# Editing a minibinder against archaeal elongation factor 1-beta

The target is elongation factor 1-beta from Archaea: MDSRAPDGGFFMGEVAVKYKIMCDPDIEEVNAEGIASAMQEMNSDVGVVQMVETKPLAFGLKFVEAHCVIQEGDGTVDQFEDSIRSILGVGEVEVLEIGRL

The starting binder, our first template: QRERERARAIKERRLARIRELARRLGMTATVRPLRGEPNRIRPSPRFAEAEGGGFYFRLQITFRRDGERNVVRMTDLIRLRLLVQAFERLVAQ

This is the structural model for those sequences.
């Protein structure tokens, strides 16, 4: 698969992750749109949010879908996910798709 | 073994609750098991050590109303609890 040996640590790639984020119903002041806005403004040392939008979960409920690019590294995906979980109103975070770029 | 059976009972109770709440909101809910494992599951720390202790599943729930549909996937008891709580708040409005 990989025909090249690492050279000075520069073979760290990027990982594309598609997230599904459920709202915490107990945090009434924040809805899916609020979480989406917070993700658009999120700062992270290890990744960026490329696109975020709200989508219907069921009639009357929404979830947040986010497409992110994260530096591949020791714990970087977990670190980025923790940043998402720190946003007020996030209930649970699910990885829908994950792949090396 | 007893913990796995208890977790399965909680799963079925929450699915039954979701169907009843959906009905009150004018929807039907159809549950279908899916094969395979999710890529990653990290339970939220806010929910005390994930109910059911590593009891994972893959379900598809399809909600229908007036010719429209929404499809959700559920992998654990925490996500089912969040969905129950969200529907309970909608019904209470």
């Amino acid at each position: 698969m990989d025909s090249r040996a690492p050279d000075g640590g520069f073979f760290m790639g990027e990982v594309a992750v598609k997230y599904k984020i459920m709202c915490d119903p107990d945090i009434e002041e924040v809805n899916a749109e609020g979480i989406a806005s917070a993700m658009q403004e999120m700062n992270s040392d290890v990744g960026v949010v490329q696109m975020v939008e709200t989508k219907p979960l069921a009639f009357g409920l929404k979830f947040v879908e986010a497409h992110c690019v994260i530096q591949e590294g020791d714990g970087t995906v977990d670190q980025f996910e923790d940043s998402i979980r720190s946003i007020l109103g996030v209930g649970e975070v699910e990885v829908l798709e994950i792949g090396r770029l | 073994q007893r913990e796995r059976e208890r977790a399965r009972a909680i799963k079925e109770r929450r699915l039954a609750r979701i169907r009843e709440l959906a009905r009150r909101l004018g929807m039907t809910a159809t549950v279908r098991p899916l094969r395979g494992e999710p890529n990653r599951i990290r339970p939220s720390p806010r929910f005390a050590e994930a109910e059911g202790g590593g009891f994972y599943f893959r379900l598809q729930i399809t909600f229908r109303r007036d010719g429209e549909r929404n499809v959700v996937r559920m992998t654990d008891l925490i996500r089912l609890r969040l969905l129950v709580q969200a529907f309970e708040r909608l019904v209470a409005q």

Every structure and outcome described here is a computed prediction, and none has been measured in an experiment.

## Step 1: R42V

Binder R42, on strand 2, forms salt bridges with D78, E81 and D82 on a target helix, while its backbone hydrogen-bonds to target R85. With valine here, does predicted binding go up, go down or stay flat?

Down, by a long way, and the variant has no reliable pose. A short, uncharged side chain cannot pair with this acidic patch, which likely explains the loss. The template keeps R42.

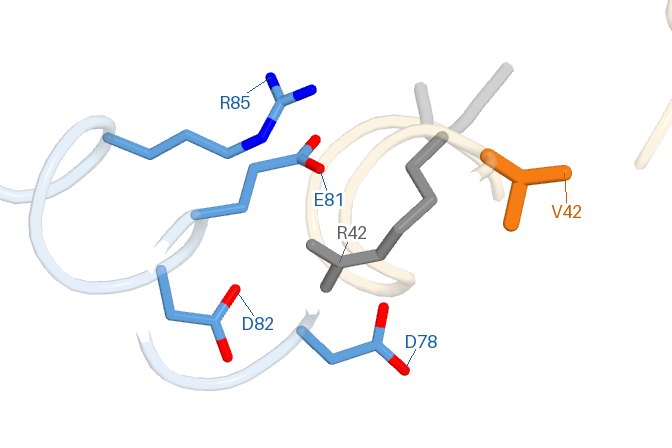
R42V, with the old side chain in gray, the new one in orange, and target D78, E81, D82 and R85 in blue. Here and below, any dashes link polar atoms that lie close in one sampled model; a bond that most other predictions lack is treated as absent in the text.

## Step 2: R89K

On binder helix 3, R89 rests against target P25, hydrogen-bonds to its backbone, and pairs with target D26 and E28. How does R89K change predicted affinity?

It probably leaves it unchanged, and the template stays as it is. Lysine retains the P25 packing and the E28 salt bridge, while binder S44 loses a backbone hydrogen bond to target E92. Arginine's extra contacts appear dispensable.

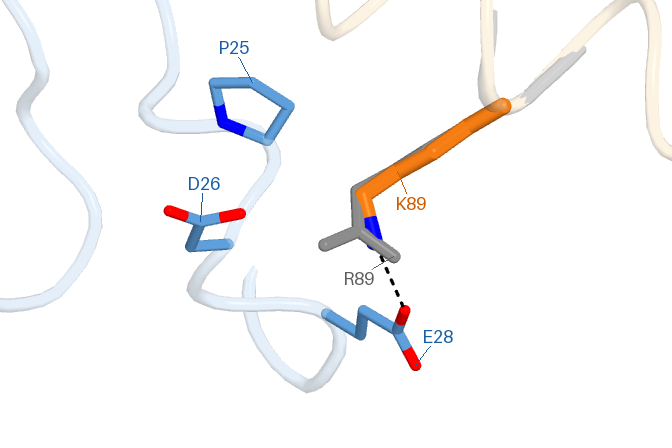
R89K beside target P25, D26 and E28.

## Step 3: R42K

Consider R42K, which keeps a positive charge on the binder opposite target D78, E81 and D82. Does it raise, lower or preserve modelled binding?

It lowers it sharply, leaving no dependable pose, so R42 stays. Charge alone seems insufficient. Arginine's broad guanidinium group can engage several carboxylates at once, which is harder for lysine's compact amine.

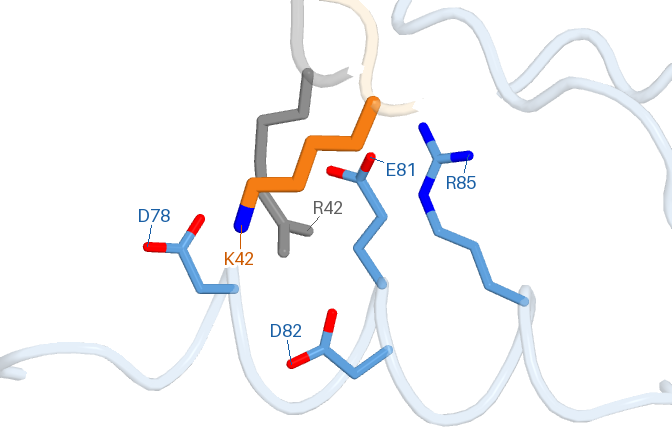
R42K with target D78, E81, D82 and R85.

## Step 4: M27I

M27, in a binder loop, lies against F59 in a target loop. Does switching to isoleucine reduce predicted affinity?

Yes, it seems to decrease, and the edit is dropped. The variant's placement is uncertain, but flexible methionine may fit against the aromatic ring in a way that shorter, branched isoleucine cannot.

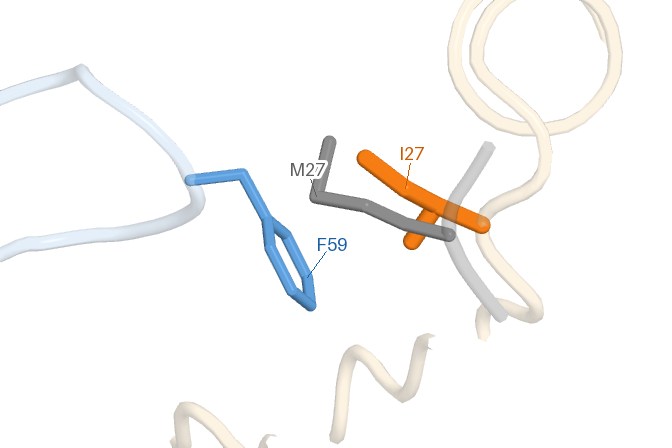
M27I next to target F59.

## Step 5: F47Y

F47, on binder helix 2, only grazes target G91. Tyrosine adds a hydroxyl to its ring. Is the F47Y variant predicted to be the better binder?

No, it is predicted to be far worse, and the template is unchanged. No trustworthy complex emerges. The lengthened, rigid ring may be hard to accommodate, though so faint an original contact does not explain the drop.

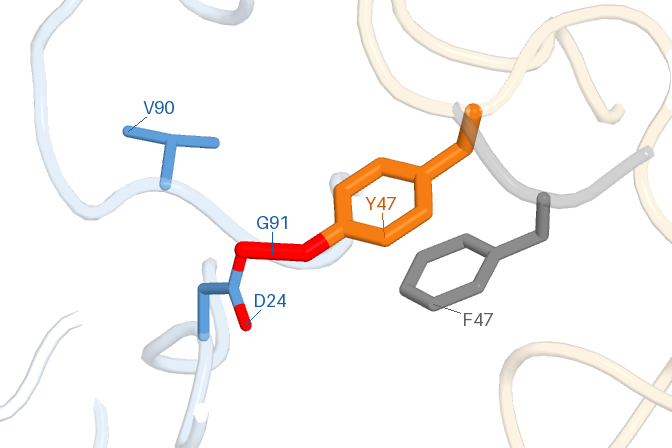
F47Y near target D24, V90 and G91.

## Step 6: N70Y

N70, on binder strand 4, sits against target L57 and A58. Would tyrosine strengthen the binder's grip?

No, the predicted grip is much weaker, and N70 stays. Without a settled pose the new contacts are unknown, but a bulky ring may crowd this stretch of the target.

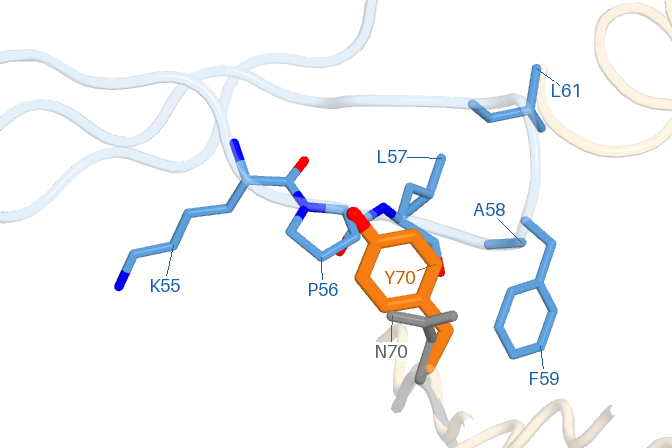
N70Y, with the variant laid onto the earlier design's pose, among target K55, P56, L57, A58, F59 and L61.

## Step 7: R73W

R73, also on binder strand 4, makes only glancing contact with target K20 and E94. Up, down or flat: where does tryptophan send computed binding?

Steeply down, with no clear docking arrangement, so the edit is discarded. It trades a flexible, charged side chain for a large aromatic one, but the known contacts do not account for the result.

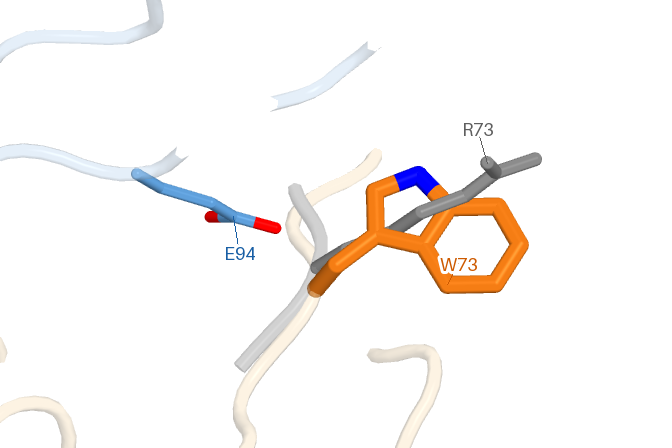
R73W beside target E94.

## Step 8: R40K

From a binder loop, R40 forms salt bridges with target D78 and E81 and leans on target V95. How does lysine here change expected affinity?

It probably lowers it, and the binder can no longer be placed with confidence. As at binder position 42, the acidic helix seems to favor arginine's reach and shape. R40 remains.

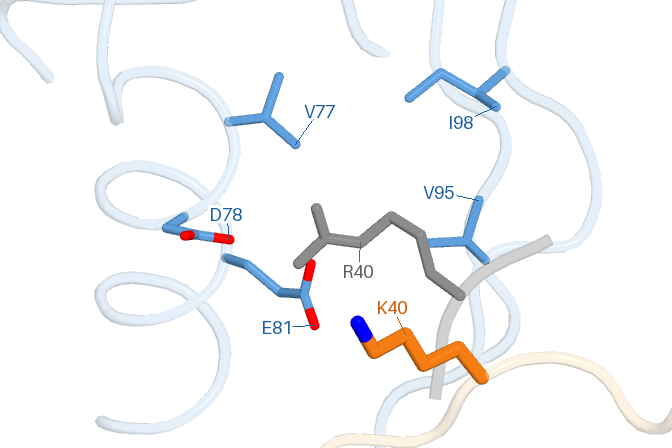
R40K with target V77, D78, E81, V95 and I98.

## Step 9: R65L

Consider R65L, on binder strand 3, where arginine lies against target F59. Does it raise, lower or preserve predicted binding?

It lowers it greatly, and the template keeps R65. No reliable pose shows why. Leucine might seem a natural partner for phenylalanine, but it lacks arginine's length and the positive charge that can attract an aromatic face, and either could matter.

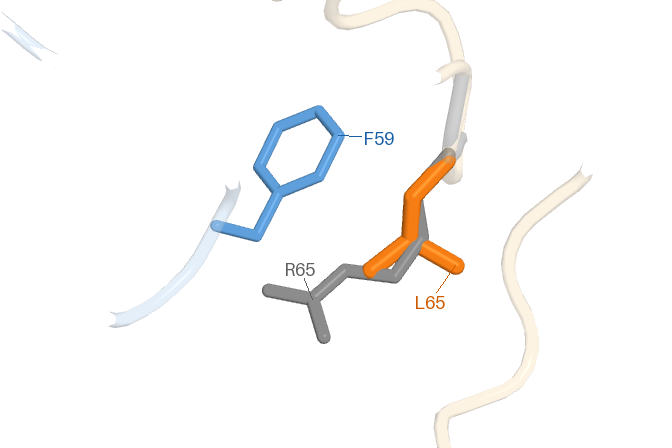
R65L and target F59, with the variant laid onto the earlier design's pose.

## Step 10: R79Q

R79, on binder helix 3, contacts M22, E92 and E94 in the target's strands. It forms a salt bridge with E94 and hydrogen-bonds to the backbone of target V93. Does R79Q reduce the binder's affinity?

No, predicted affinity increases greatly, and this variant becomes the template. Q79 hydrogen-bonds to target K20 and E94 and still touches M22 and E92. Binder T75 gains contact with target E94, while the backbone hydrogen bonds of binder R42 and S44 are lost, as is binder N70's contact with target L57.

A shorter, neutral amide may suit a surface where lysine sits near glutamates, since it can bond to both without repelling either.

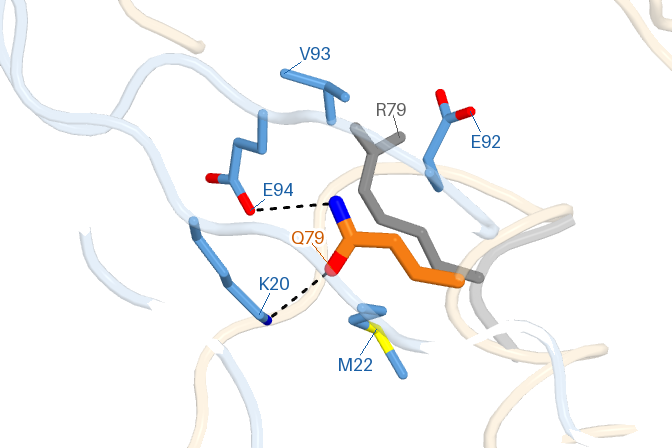
R79Q among target K20, M22, E92, V93 and E94.

## Step 11: L82V

In the new template, L82 on binder helix 3 nestles among target M22, P25, G91 and E92. Is the L82V variant predicted to bind better?

No, it is predicted to be much worse, so L82 stays. Valine touches target M22, P25 and L61 in a shifted pose, and the binder's contacts with target A58 and F59 rearrange. The smaller side chain probably underfills the space that leucine occupies.

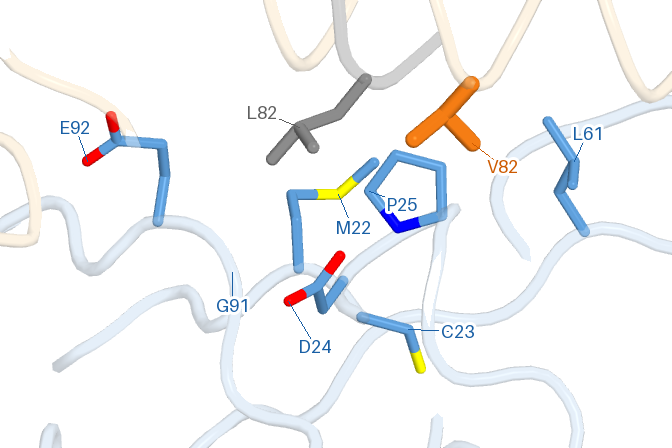
L82V with target M22, C23, D24, P25, L61, G91 and E92.

## Step 12: R42K

With Q79 in place, binder R42 still pairs with target D78, E81 and D82, and it hydrogen-bonds to the backbone of D78. Would lysine strengthen the grip in this setting?

No, it weakens the modelled grip, and R42 is retained. Lysine keeps only the D82 salt bridge, alongside contacts with target R85, and binder R40 loses touch with target V95. This supports the idea that arginine is needed to span the acidic patch.

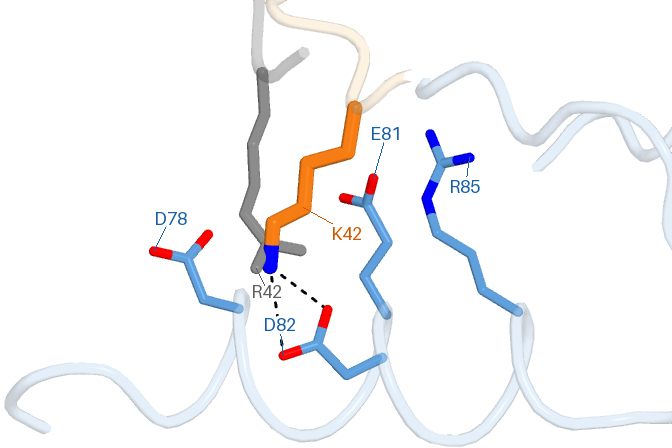
R42K facing target D78, E81, D82 and R85.

## Step 13: A86Y

A86, on binder helix 3, sets its methyl group against target L61. Does tyrosine move predicted binding up, move it down or leave it flat?

Far down, so alanine stays. Tyrosine reaches target P25 as well as L61, but binder L83 loses contact with target L57. The large ring may keep the helix from seating closely, even as it adds a contact of its own.

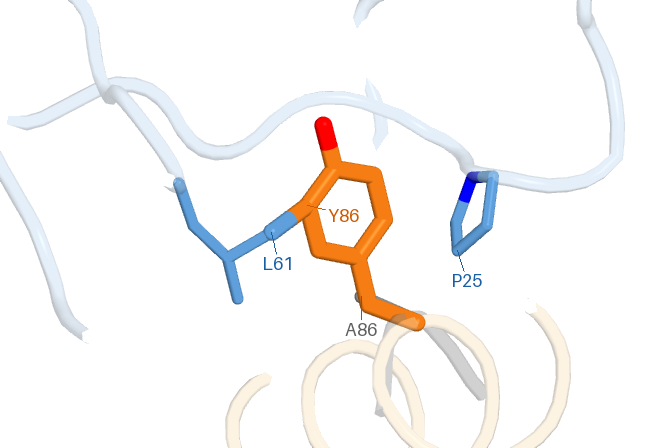
A86Y beside target P25 and L61.

## Step 14: L82H

This edit puts histidine where binder L82 meets target M22, P25, G91 and E92. How does it change computed affinity?

It probably lowers it a great deal, and no convincing pose remains. A flat, polar ring is likely a poor match for methionine and proline. Taken with L82V, this suggests that both size and hydrophobicity matter, and the template keeps leucine.

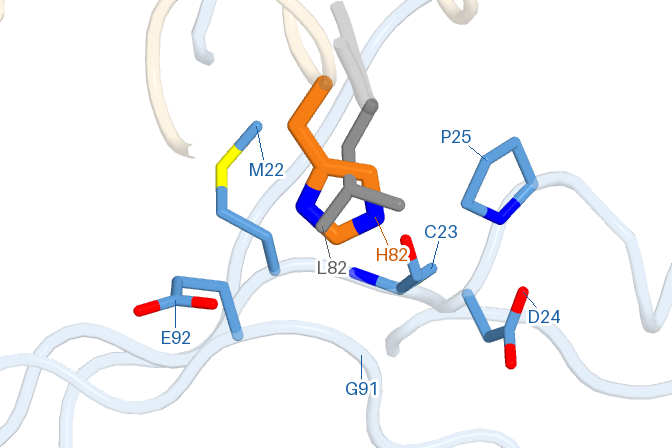
L82H among target M22, C23, D24, P25, G91 and E92.

## Step 15: N70Q

Consider N70Q, which lengthens the binder's strand 4 amide, now resting against target A58 and F59. Does it raise, lower or preserve predicted binding?

It raises it, and Q70 joins Q79 in the template. Glutamine touches the same target residues, but the pose shifts. Binder R40 gains a backbone-to-backbone hydrogen bond with target V95, binder N39 switches from target L96 to E94, and binder S44 loses its bond to target R85.

The benefit may come from this reseating, with a flexible amide fitting where tyrosine apparently does not.

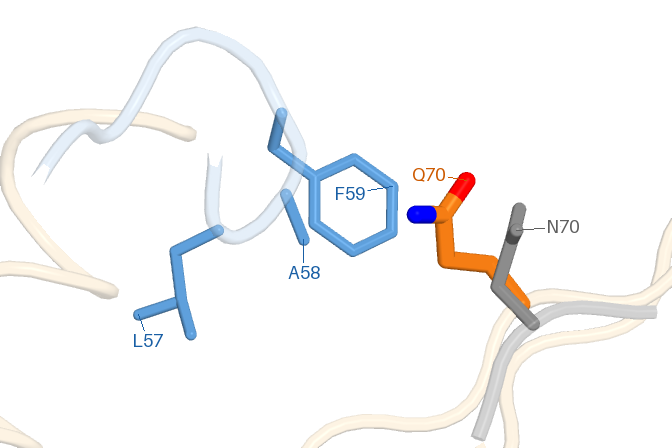
N70Q with target L57, A58 and F59, the old binder laid onto the new pose.

## Step 16: F87L

F87, on binder helix 3, now lies against target F59. Does leucine in its place reduce affinity?

No, predicted affinity seems steady, and the template keeps F87. Leucine also contacts target F59, as does binder L83 in this variant. Hydrophobic contact appears to be enough here, without an aromatic ring.

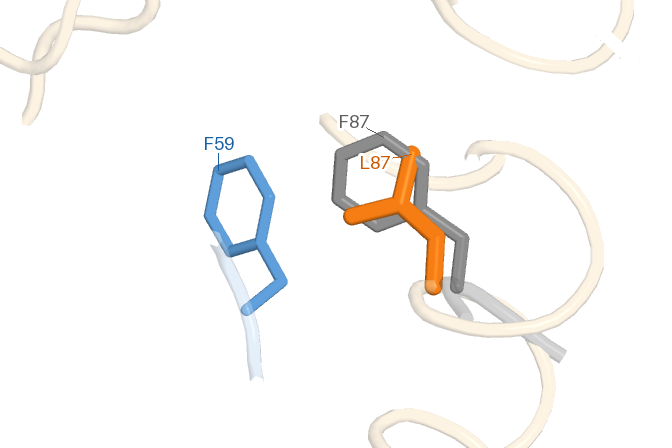
F87L next to target F59.

## Step 17: R81N

R81, on binder helix 3, touches target P25 and forms a salt bridge with target D26. Is the R81N variant predicted to be the better binder?

No, it is predicted to be comparable, and R81 stays. Asparagine makes no lasting target contact, and the pose shifts, exchanging hydrogen bonds around binder N39, R40 and S44. The salt bridge may contribute little, or the rearrangement may offset its loss.

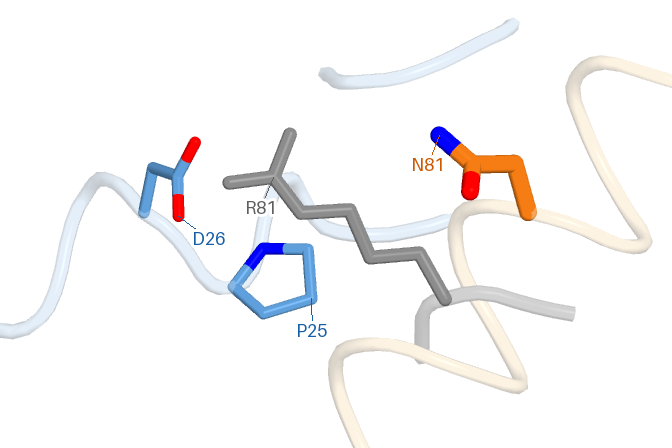
R81N near target P25 and D26.

## Step 18: R89F

In this template, R89 on binder helix 3 merely brushes target L61. Would phenylalanine tighten the binder's hold?

No, the predicted hold is far weaker, and the edit is left behind. The ring hardly reaches target E28, while binder N39 loses target E94 and binder I41 loses target E92. Since lysine is tolerated in step 2, a positive or polar side chain may be preferred near this acidic loop, although the direct contacts explain little.

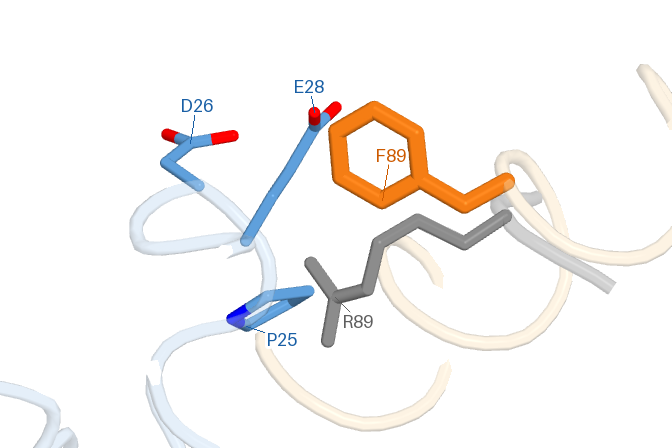
R89F with target P25, D26 and E28, the old binder laid onto the new pose.

## Step 19: F47Q

F47, on binder helix 2, now presses against target D24, P25 and G91. With glutamine there, is modelled binding up, down or flat?

Up, and the edit enters the template. Q47 stays against target D24 and hydrogen-bonds to both D24 and D26. A flexible amide probably serves these carboxylates better than a rigid ring does, even a ring carrying tyrosine's hydroxyl.

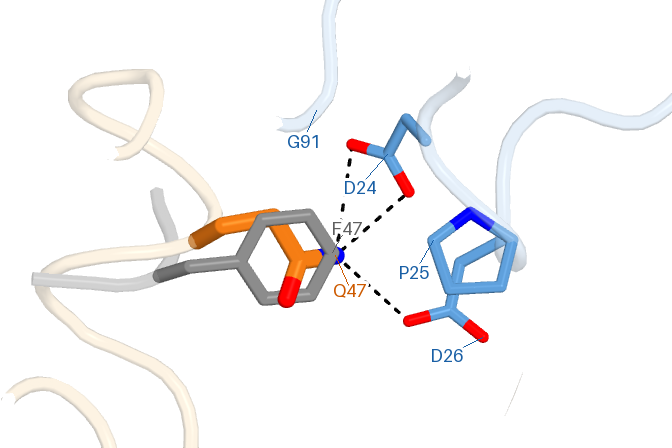
F47Q with target D24, P25, D26 and G91.

## The design with F47Q/N70Q/R79Q

The best design overall carries F47Q/N70Q/R79Q. It is predicted to bind far better than the start, and its interface is modelled with confidence.

Its sequence: QRERERARAIKERRLARIRELARRLGMTATVRPLRGEPNRIRPSPRQAEAEGGGFYFRLQITFRRDGERQVVRMTDLIQLRLLVQAFERLVAQ

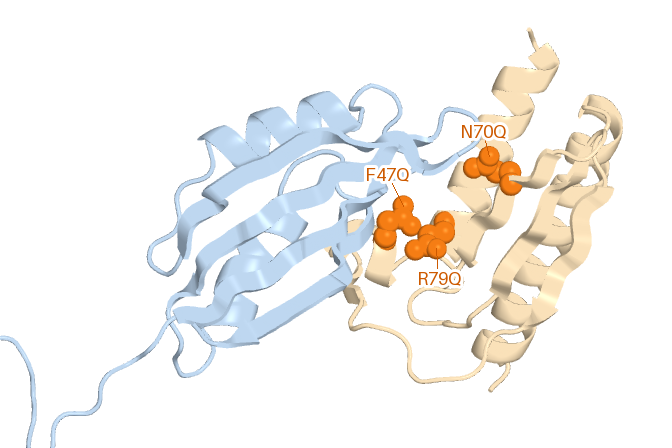
The whole final complex, with the target pale blue, the binder pale orange and the side chains that differ from the start as orange spheres.

## What this target wants from a binder

The predictions favor arginine at binder positions 40 and 42, facing target D78, E81 and D82. Lysine falls short at both. In the final model, the backbone of this binder segment also hydrogen-bonds to the backbone of target G91, V93 and V95.

On binder helix 3, they favor hydrophobic side chains of matching size: leucine at 82 against target M22, P25 and L61, small alanine at 86 against target L61, and phenylalanine or leucine at 87 against target F59. Methionine at binder position 27 also meets F59 and is preferred to isoleucine.

Glutamine is favored at binder position 47 beside target D24 and D26, at 70 beside target F59, and most strongly at 79, which bonds to target E92 in the final model.

The predictions argue against tyrosine at binder positions 47, 70 and 86, and against valine or histidine at 82. They also discourage replacing binder R65, R73 or R89 with the hydrophobic residues tried here, even where the arginine scarcely meets the target.